Researcher: The target is an HMA domain-containing protein from Bacteroidota: MQTLRFTTSINCGNCVRAVTPALNELAGAGNWQVDTAVPEKVLTVQSDKLTPEQVVAAVQEEGFEITEA

The starting antibody Fv, numbered sequentially along each chain, is: VH: QVQLVQSGAEVKKPGSSVKVSCKASGGSSSIGAGSWVRQAPGQGLEWMGGISVVFGTTNYAQKFQGRVTITADESTSTAYMELSSLRSEDTAVYYCARKGMPTFEDPSGAPNALAIWGQGTTVTVSS VL: QSALTQPASVSASPGQSITISCTGTSSEIGDDNFVSWYQQHPGKAPKLLIFDDDERASGVSHRFSGSKSGNTASLTISGLQAEDEADYYCSSNLGTHVWVFGTGTKVTVL

In silico complex, binder last:
Amino acid sequence: MQTLRFTTSINCGNCVRAVTPALNELAGAGNWQVDTAVPEKVLTVQSDKLTPEQVVAAVQEEGFEITEA
Amino acid sequence: QVQLVQSGAEVKKPGSSVKVSCKASGGSSSIGAGSWVRQAPGQGLEWMGGISVVFGTTNYAQKFQGRVTITADESTSTAYMELSSLRSEDTAVYYCARKGMPTFEDPSGAPNALAIWGQGTTVTVSS
Amino acid sequence: QSALTQPASVSASPGQSITISCTGTSSEIGDDNFVSWYQQHPGKAPKLLIFDDDERASGVSHRFSGSKSGNTASLTISGLQAEDEADYYCSSNLGTHVWVFGTGTKVTVL
């Protein structure tokens, strides 16, 4: 089990709701979190199988910027 | 800053097919989650379908199910919509559109709306 | 999927305010749906005005405002001006990549 970390532009509750279906499909519910209270808007993903590239692609397709932390 | 540029107008006969292209340029060149919307003369906007490249899925409005095919080529930043078995009722302007993109510098990019539209492609179906 | 219901037309004099309604089912316009509004002038592509029910798109006049209550969304145009004469559409995001549009409202400035 690894924790992947990213800086994102997922900046509010509506933004989290916007990415939720994609992240649930990709990583599963409960295996990711976005901390919008920090300036970096940190996305964390717990997975044994996902690569940072897969997470980046899914988040970018939903309209958000993202870089691996 | 992203622009969507569509292919030119088409005149088609009933029973044929049309394939409209939509190329993204500027800013991010990803077509991402693209949608297609049409508008018949004097009528409203009608969502036809959309694509997720990442998940390899398409969704089509029931009205067009079986006649529309939406594809994308990320290497060229181009999406395509093909409509088959054309009828005179398919005469319309066809638009591609995509979600906006909040950036680190501008968080108002509208990710839950179709913020970016192509110029439209007029398709005329006549015998 | 049926189109969201809008009034066919609304008219008012310059300087007045108008409100355009957009009604759907609970699965079309509810807590989990994001409503957006578009302005379309003749011969032009639609332009996004409002997203996420009540957020103005970049560069859109503060005269435009949106709201959502129950299964109805509303667009209000205050201080009506001649350039506001156009067609207006609501839309709802039914899923990540699935949309529905309203029937459209023609706004006439008298």

Modeller: Every structure and outcome here is a computed prediction, unverified by measurement.

Researcher: Heavy-chain Asn112 hydrogen-bonds to the backbone of target Asn14 and rests against Ala18. Does changing Asn112 to His improve complementarity at the interface?

Modeller: No, predicted binding worsens, so the starting design remains the baseline. The variant cannot be placed reliably on the target. The larger ring may fit poorly where the amide meets the backbone.

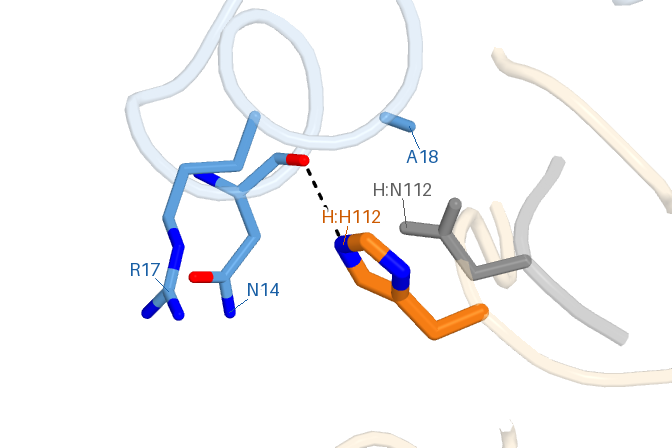
Heavy-chain Asn112 to His near target Asn14, Arg17 and Ala18, with the old side chain gray, the new one orange and target residues blue. Dashes in these pictures mark polar contacts in a single prediction; a bond that most other predictions lack is treated as absent in the text.

Researcher: Heavy-chain Ser52 hydrogen-bonds to target Glu61. Heavy-chain Phe104 covers target Thr7, Thr8, Ser9, Glu65 and Ile66, with a backbone hydrogen bond to Glu65. Is binding preserved with Ser52 to Met and Phe104 to Pro?

Modeller: No, it is predicted to fall, and neither change is kept. No dependable pose emerges. Methionine lacks the hydroxyl, and proline lacks both the aromatic ring and a backbone NH, so either could be responsible.

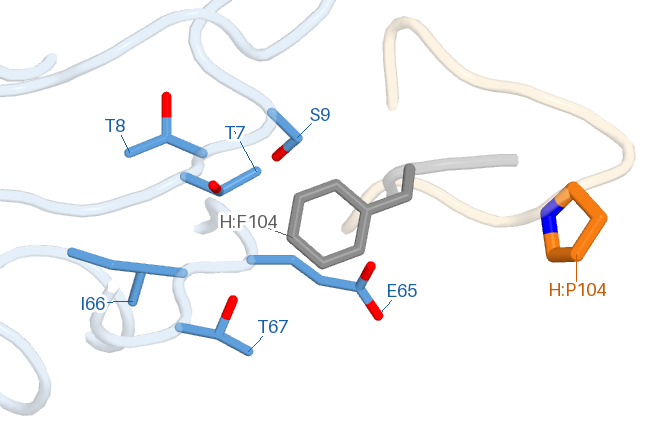
Heavy-chain Phe104 to Pro, overlaid on the earlier design's pose, with target Thr7, Thr8, Ser9, Glu65, Ile66 and Thr67.

Researcher: Heavy-chain Lys99 forms a salt bridge with target Glu62. Light-chain Phe34 lies against target Asn14 and Arg17, while light-chain Thr96 grazes target Pro21 and Glu62. How would Lys99 to Tyr, Phe34 to Glu and Thr96 to Ser affect engagement?

Modeller: They greatly weaken predicted engagement, and the baseline stands. The binding geometry is uncertain. Removing a positive charge and adding a negative one probably suits this glutamate-rich site poorly, though no single change can be blamed.

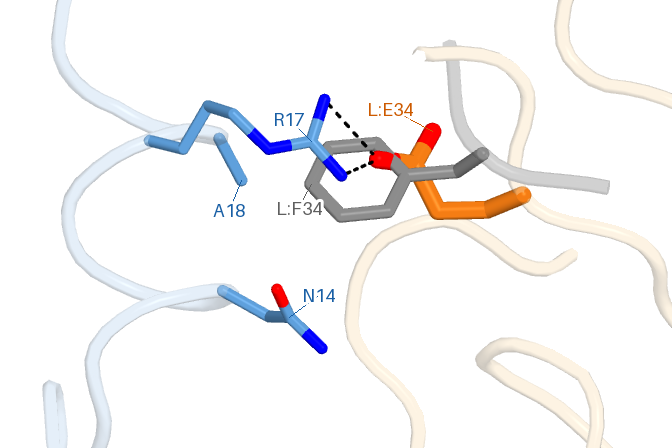
Light-chain Phe34 to Glu, with target Asn14, Arg17 and Ala18.

Researcher: In the heavy chain, Gly32 brushes target Glu61, Thr57 has no lasting contact, and Pro107 just reaches target Asn11. Is a variant with Gly32 to Gln, Thr57 to Lys and Pro107 to Thr a poorer binder than the baseline?

Modeller: No, it is predicted to bind better, and all three changes enter the baseline. Lys57 forms a salt bridge with target Glu25, Thr107 settles against target Asn11, and Gln32 makes no stable contact. The added charge pair and closer packing may both help.

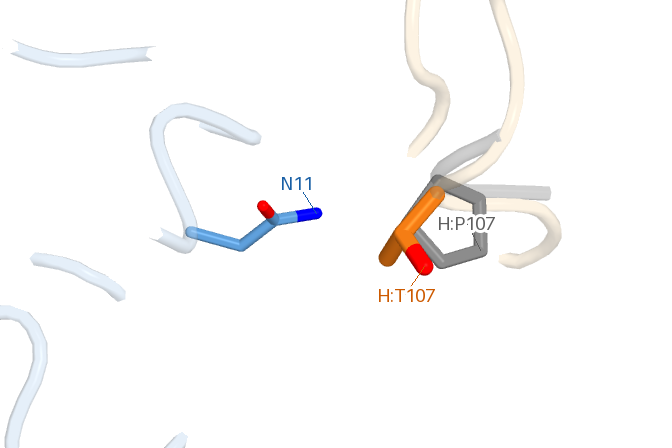
Heavy-chain Pro107 to Thr beside target Asn11.

Researcher: Light-chain Phe34 sits against target Asn14 and Arg17. Does Phe34 to Leu improve complementarity?

Modeller: No, modelled binding is about the same, so Phe34 stays. Leucine touches both residues too, suggesting that this contact does not require an aromatic ring.

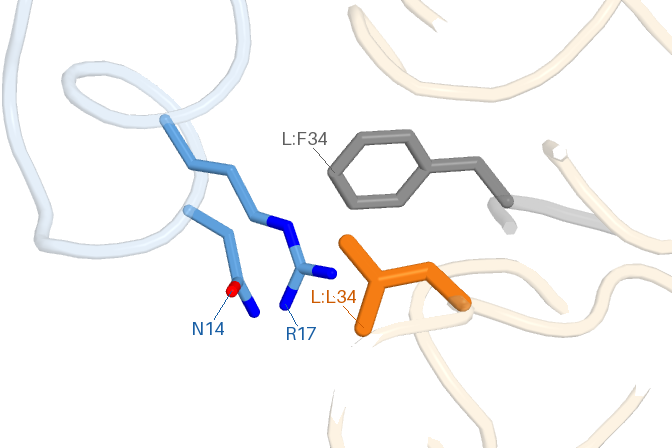
Light-chain Phe34 to Leu, with target Asn14 and Arg17.

Researcher: In heavy-chain CDR-H2, the Ser52 side chain and Val54 backbone hydrogen-bond to target Glu61, and Val54 nestles against target Ala57, Ala58 and Glu61. Is binding preserved with Ser52 to Tyr and Val54 to Ser?

Modeller: No, predicted binding drops sharply, and both are discarded. Tyr52 contacts target Ala22, Glu61 and Glu62, hydrogen-bonding to Glu62. Ser54 bonds to Glu61 through backbone and side chain, and heavy-chain Val53 gains packing there. These additions apparently cannot offset losing the Ser52 bond and valine's nonpolar contact with the helix.

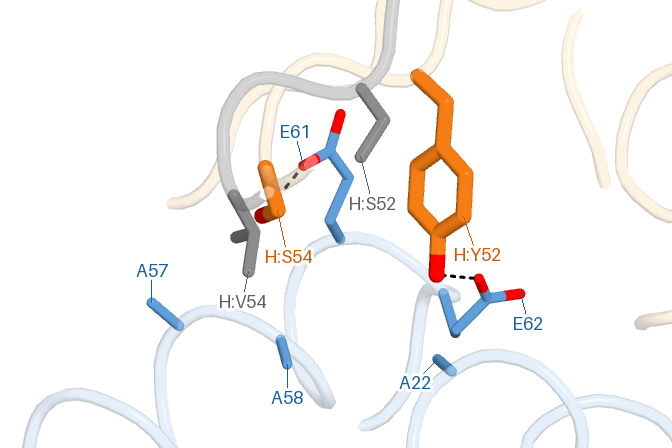
Heavy-chain Val54 to Ser and Ser52 to Tyr, with target Ala22, Ala57, Ala58, Glu61 and Glu62.

Researcher: Heavy-chain Ser29 and Gly100 lightly touch target Gln60 and Gly63, respectively. How would Ser29 to Thr and Gly100 to Pro alter engagement?

Modeller: They weaken computed engagement and are not kept. Thr29 has no persistent contact, and Pro100 still only skims Gly63. Heavy-chain Gln32 and Ala33 gain packing against target Glu61, as does heavy-chain Met101 against target Gln60. However, heavy-chain Pro102 and Phe104 lose their backbone bonds to target Ser9 and Glu65, and heavy-chain Thr103 loses its packing against Glu65. A rigid proline may distort CDR-H3.

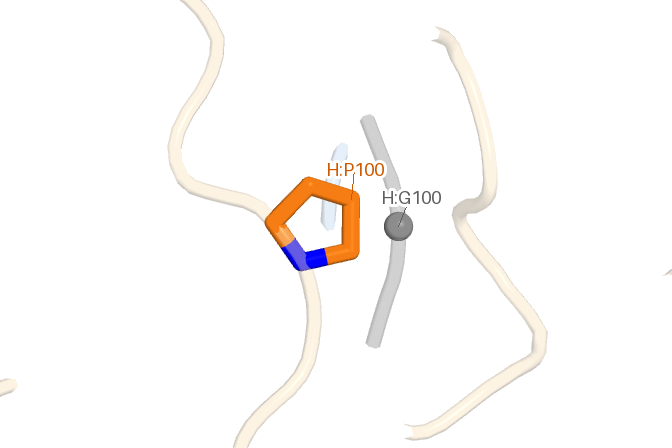
Heavy-chain Gly100 to Pro, with no target residue close enough to draw.

Researcher: Light-chain Asp32 makes only glancing contact with target Arg17. Is the Asp32 to Ser variant a poorer binder?

Modeller: No, it is predicted to be roughly equivalent, and Asp32 stays. Serine's contact is just as marginal, so the charge seems to contribute little in this baseline.

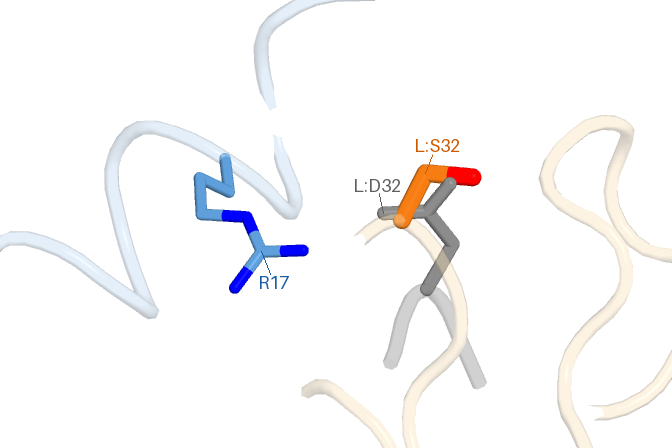
Light-chain Asp32 to Ser near target Arg17.

Researcher: Heavy-chain Ser52 offers its hydroxyl to target Glu61. Does Ser52 to Ala, on its own, improve the fit?

Modeller: No, predicted binding worsens, so serine is retained. Alanine hardly reaches Glu61, and heavy-chain Phe55 trades contact with target Leu26 for Ala58. Since only the hydroxyl is removed, its hydrogen bond probably matters.

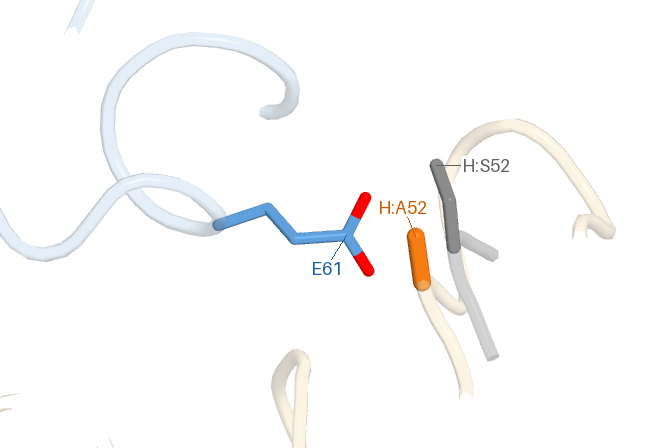
Heavy-chain Ser52 to Ala beside target Glu61.

Researcher: Heavy-chain Pro111 leans on target Phe64, while light-chain Asn93 has no regular partner on the target. Is binding preserved with Pro111 to Gly and Asn93 to Leu?

Modeller: No, it is reduced in the prediction, and the baseline holds. Gly111 only grazes target Glu62 and Gly63, Leu93 remains unengaged, and heavy-chain Phe104 loses its packing against target Ile66. Glycine may loosen the loop while removing a nonpolar contact, although an indirect effect of Leu93 is possible.

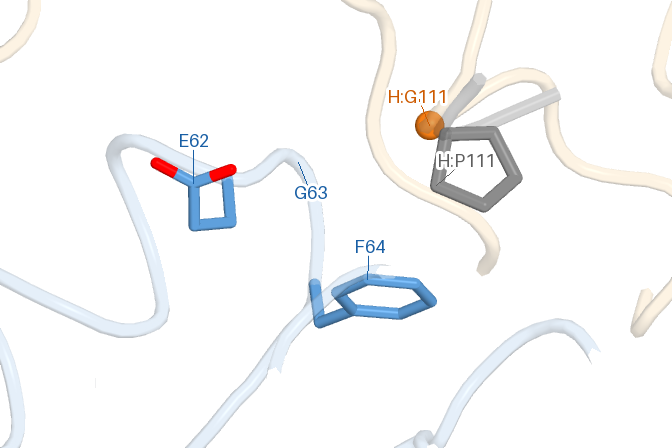
Heavy-chain Pro111 to Gly, with target Glu62, Gly63 and Phe64.

Researcher: Heavy-chain Phe55 spans Ala22, Glu25 and Leu26 on a target helix. How would Phe55 to Met affect engagement?

Modeller: It weakens modelled engagement, so Phe55 stays. Methionine keeps only the Glu25 contact. A flexible chain probably covers this patch less well than a broad ring.

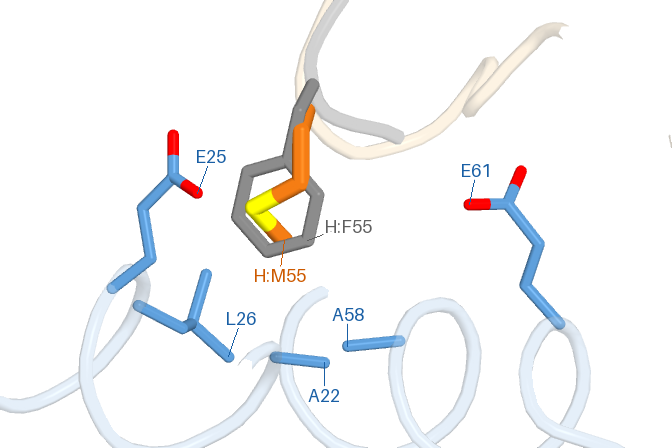
Heavy-chain Phe55 to Met, with target Ala22, Glu25, Leu26, Ala58 and Glu61.

Researcher: Heavy-chain Thr107 contacts target Asn11, and light-chain Phe34 contacts target Asn14 and Arg17. Do Thr107 to Ser and Phe34 to Trp make a poorer binder?

Modeller: Yes, a poorer one by prediction, and neither is adopted. Ser107 keeps its packing and adds backbone and side-chain hydrogen bonds to Asn11, while heavy-chain Ala33 gains contact with target Glu61. Trp34 retains Arg17 but loses Asn14. Tryptophan may be too bulky here, but its effect is not isolated.

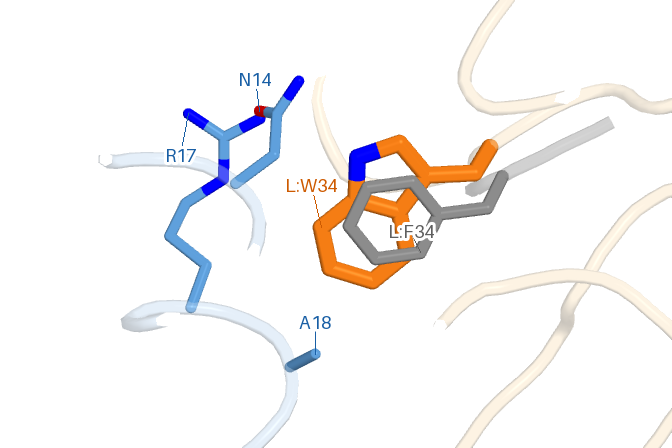
Light-chain Phe34 to Trp, with target Asn14, Arg17 and Ala18.

Researcher: Heavy-chain Ser29 skims target Gln60, and heavy-chain Thr107 rests on target Asn11. Do Ser29 to Ala and Thr107 to Gln improve complementarity?

Modeller: No, expected binding is essentially unchanged, and the baseline stays. Ala29 has no consistent contact. Gln107 still lies against Asn11 and adds a backbone hydrogen bond to it, with no evident net benefit.

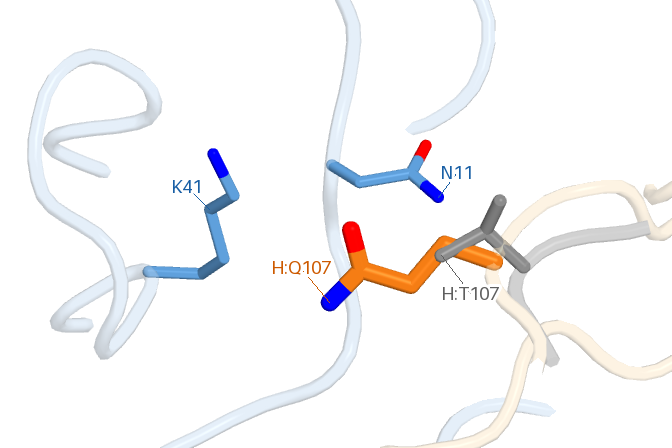
Heavy-chain Thr107 to Gln, with target Asn11 and Lys41.

Researcher: Heavy-chain Pro102 makes a backbone hydrogen bond to target Ser9 and touches Phe64. Is binding preserved in the Pro102 to Val variant?

Modeller: Preserved and improved, according to the prediction, so Val102 joins the baseline. It keeps both interactions, packs against Ser9, and adds backbone-to-backbone hydrogen bonds with target Gly63 and Glu65. Heavy-chain Ala33 also gains contact with target Glu61. Valine has the backbone NH that proline lacks, which likely helps the loop pair with the target's main chain.

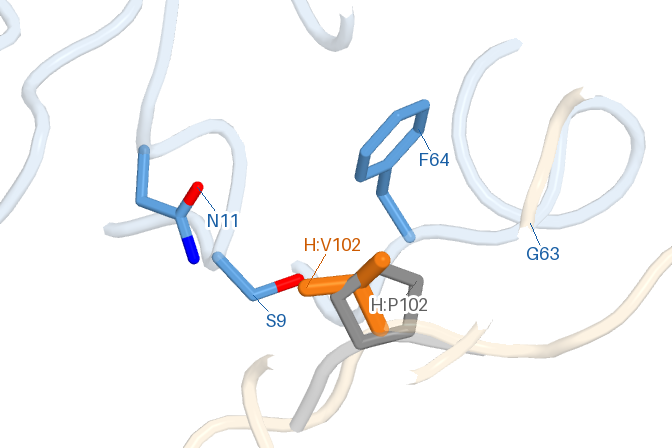
Heavy-chain Pro102 to Val, with target Ser9, Asn11, Gly63 and Phe64.

Researcher: Heavy-chain Ser30 has no sustained target contact, and the backbone of light-chain Asp31 hydrogen-bonds to target Arg17. How would Ser30 to Ala and Asp31 to Asn alter engagement?

Modeller: They strengthen predicted engagement, and both are kept. Neither new residue holds a steady contact, but light-chain Asp32 now forms a salt bridge and a backbone hydrogen bond with Arg17. Heavy-chain Asn112 regains its bond to the target Asn14 backbone, while heavy-chain Ala33 loses its packing against target Glu61. Removing a neighboring negative charge may let Arg17 settle on Asp32, though Ala30 could also contribute.

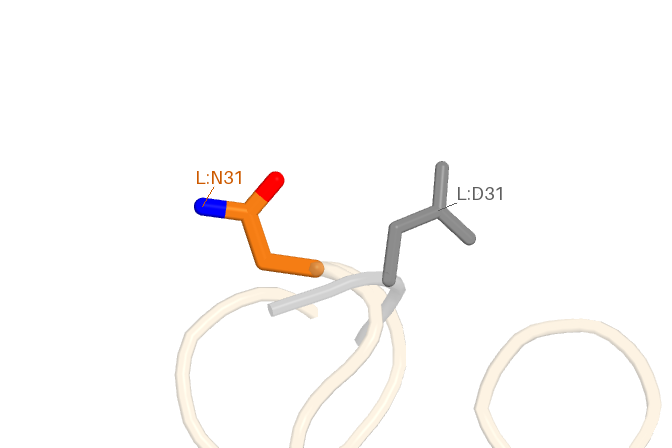
Light-chain Asp31 to Asn, with no target residue near enough to show.

Researcher: Which design is best overall?

Modeller: The one combining heavy-chain Ser30 to Ala, Gly32 to Gln, Thr57 to Lys, Pro102 to Val and Pro107 to Thr with light-chain Asp31 to Asn. It is predicted to bind far better than the start, with a confidently modelled interface.

Its sequence is: VH: QVQLVQSGAEVKKPGSSVKVSCKASGGSSAIQAGSWVRQAPGQGLEWMGGISVVFGKTNYAQKFQGRVTITADESTSTAYMELSSLRSEDTAVYYCARKGMVTFEDTSGAPNALAIWGQGTTVTVSS VL: QSALTQPASVSASPGQSITISCTGTSSEIGNDNFVSWYQQHPGKAPKLLIFDDDERASGVSHRFSGSKSGNTASLTISGLQAEDEADYYCSSNLGTHVWVFGTGTKVTVL

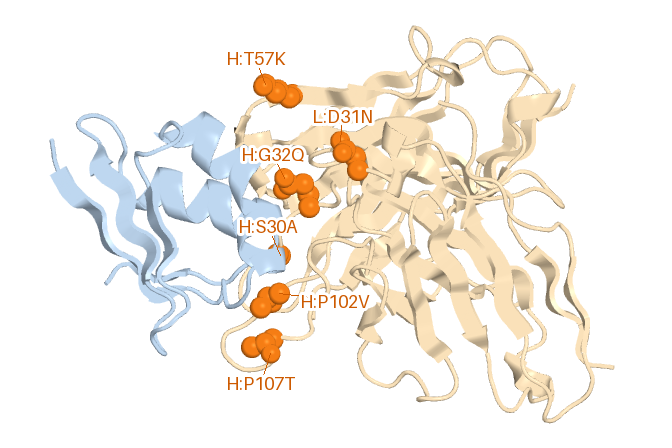
The final complex, with the target pale blue, the binder pale orange and side chains that differ from the start as orange spheres.

Researcher: What does this target want from a binder?

Modeller: Along the target's helices, the predictions favor partners for its glutamates: heavy-chain Lys57 for Glu25, Lys99 for Glu62, and the small Ser52 hydroxyl for Glu61. Beside these, they favor nonpolar packing from heavy-chain Val54 and aromatic Phe55.

In heavy-chain CDR-H3, they favor a free backbone NH at position 102 for pairing with the target stretch from Gly63 to Glu65, Phe104 across the target's strands, and Pro111 against target Phe64. Heavy-chain Thr107 or Gln107 suits target Asn11, and heavy-chain Asn112 suits the backbone of target Asn14. Around target Arg17, they favor light-chain Asn31 beside acidic Asp32, with Phe or Leu at light-chain position 34.

Single changes support the preferences at heavy-chain 52, 55, 102 and 112 and light-chain 34, while the rest are inferred from combinations. The predictions argue against making the binder more acidic, placing proline at heavy-chain 100, 102 or 104, and trading well-fitted nonpolar contacts for extra hydrogen bonds.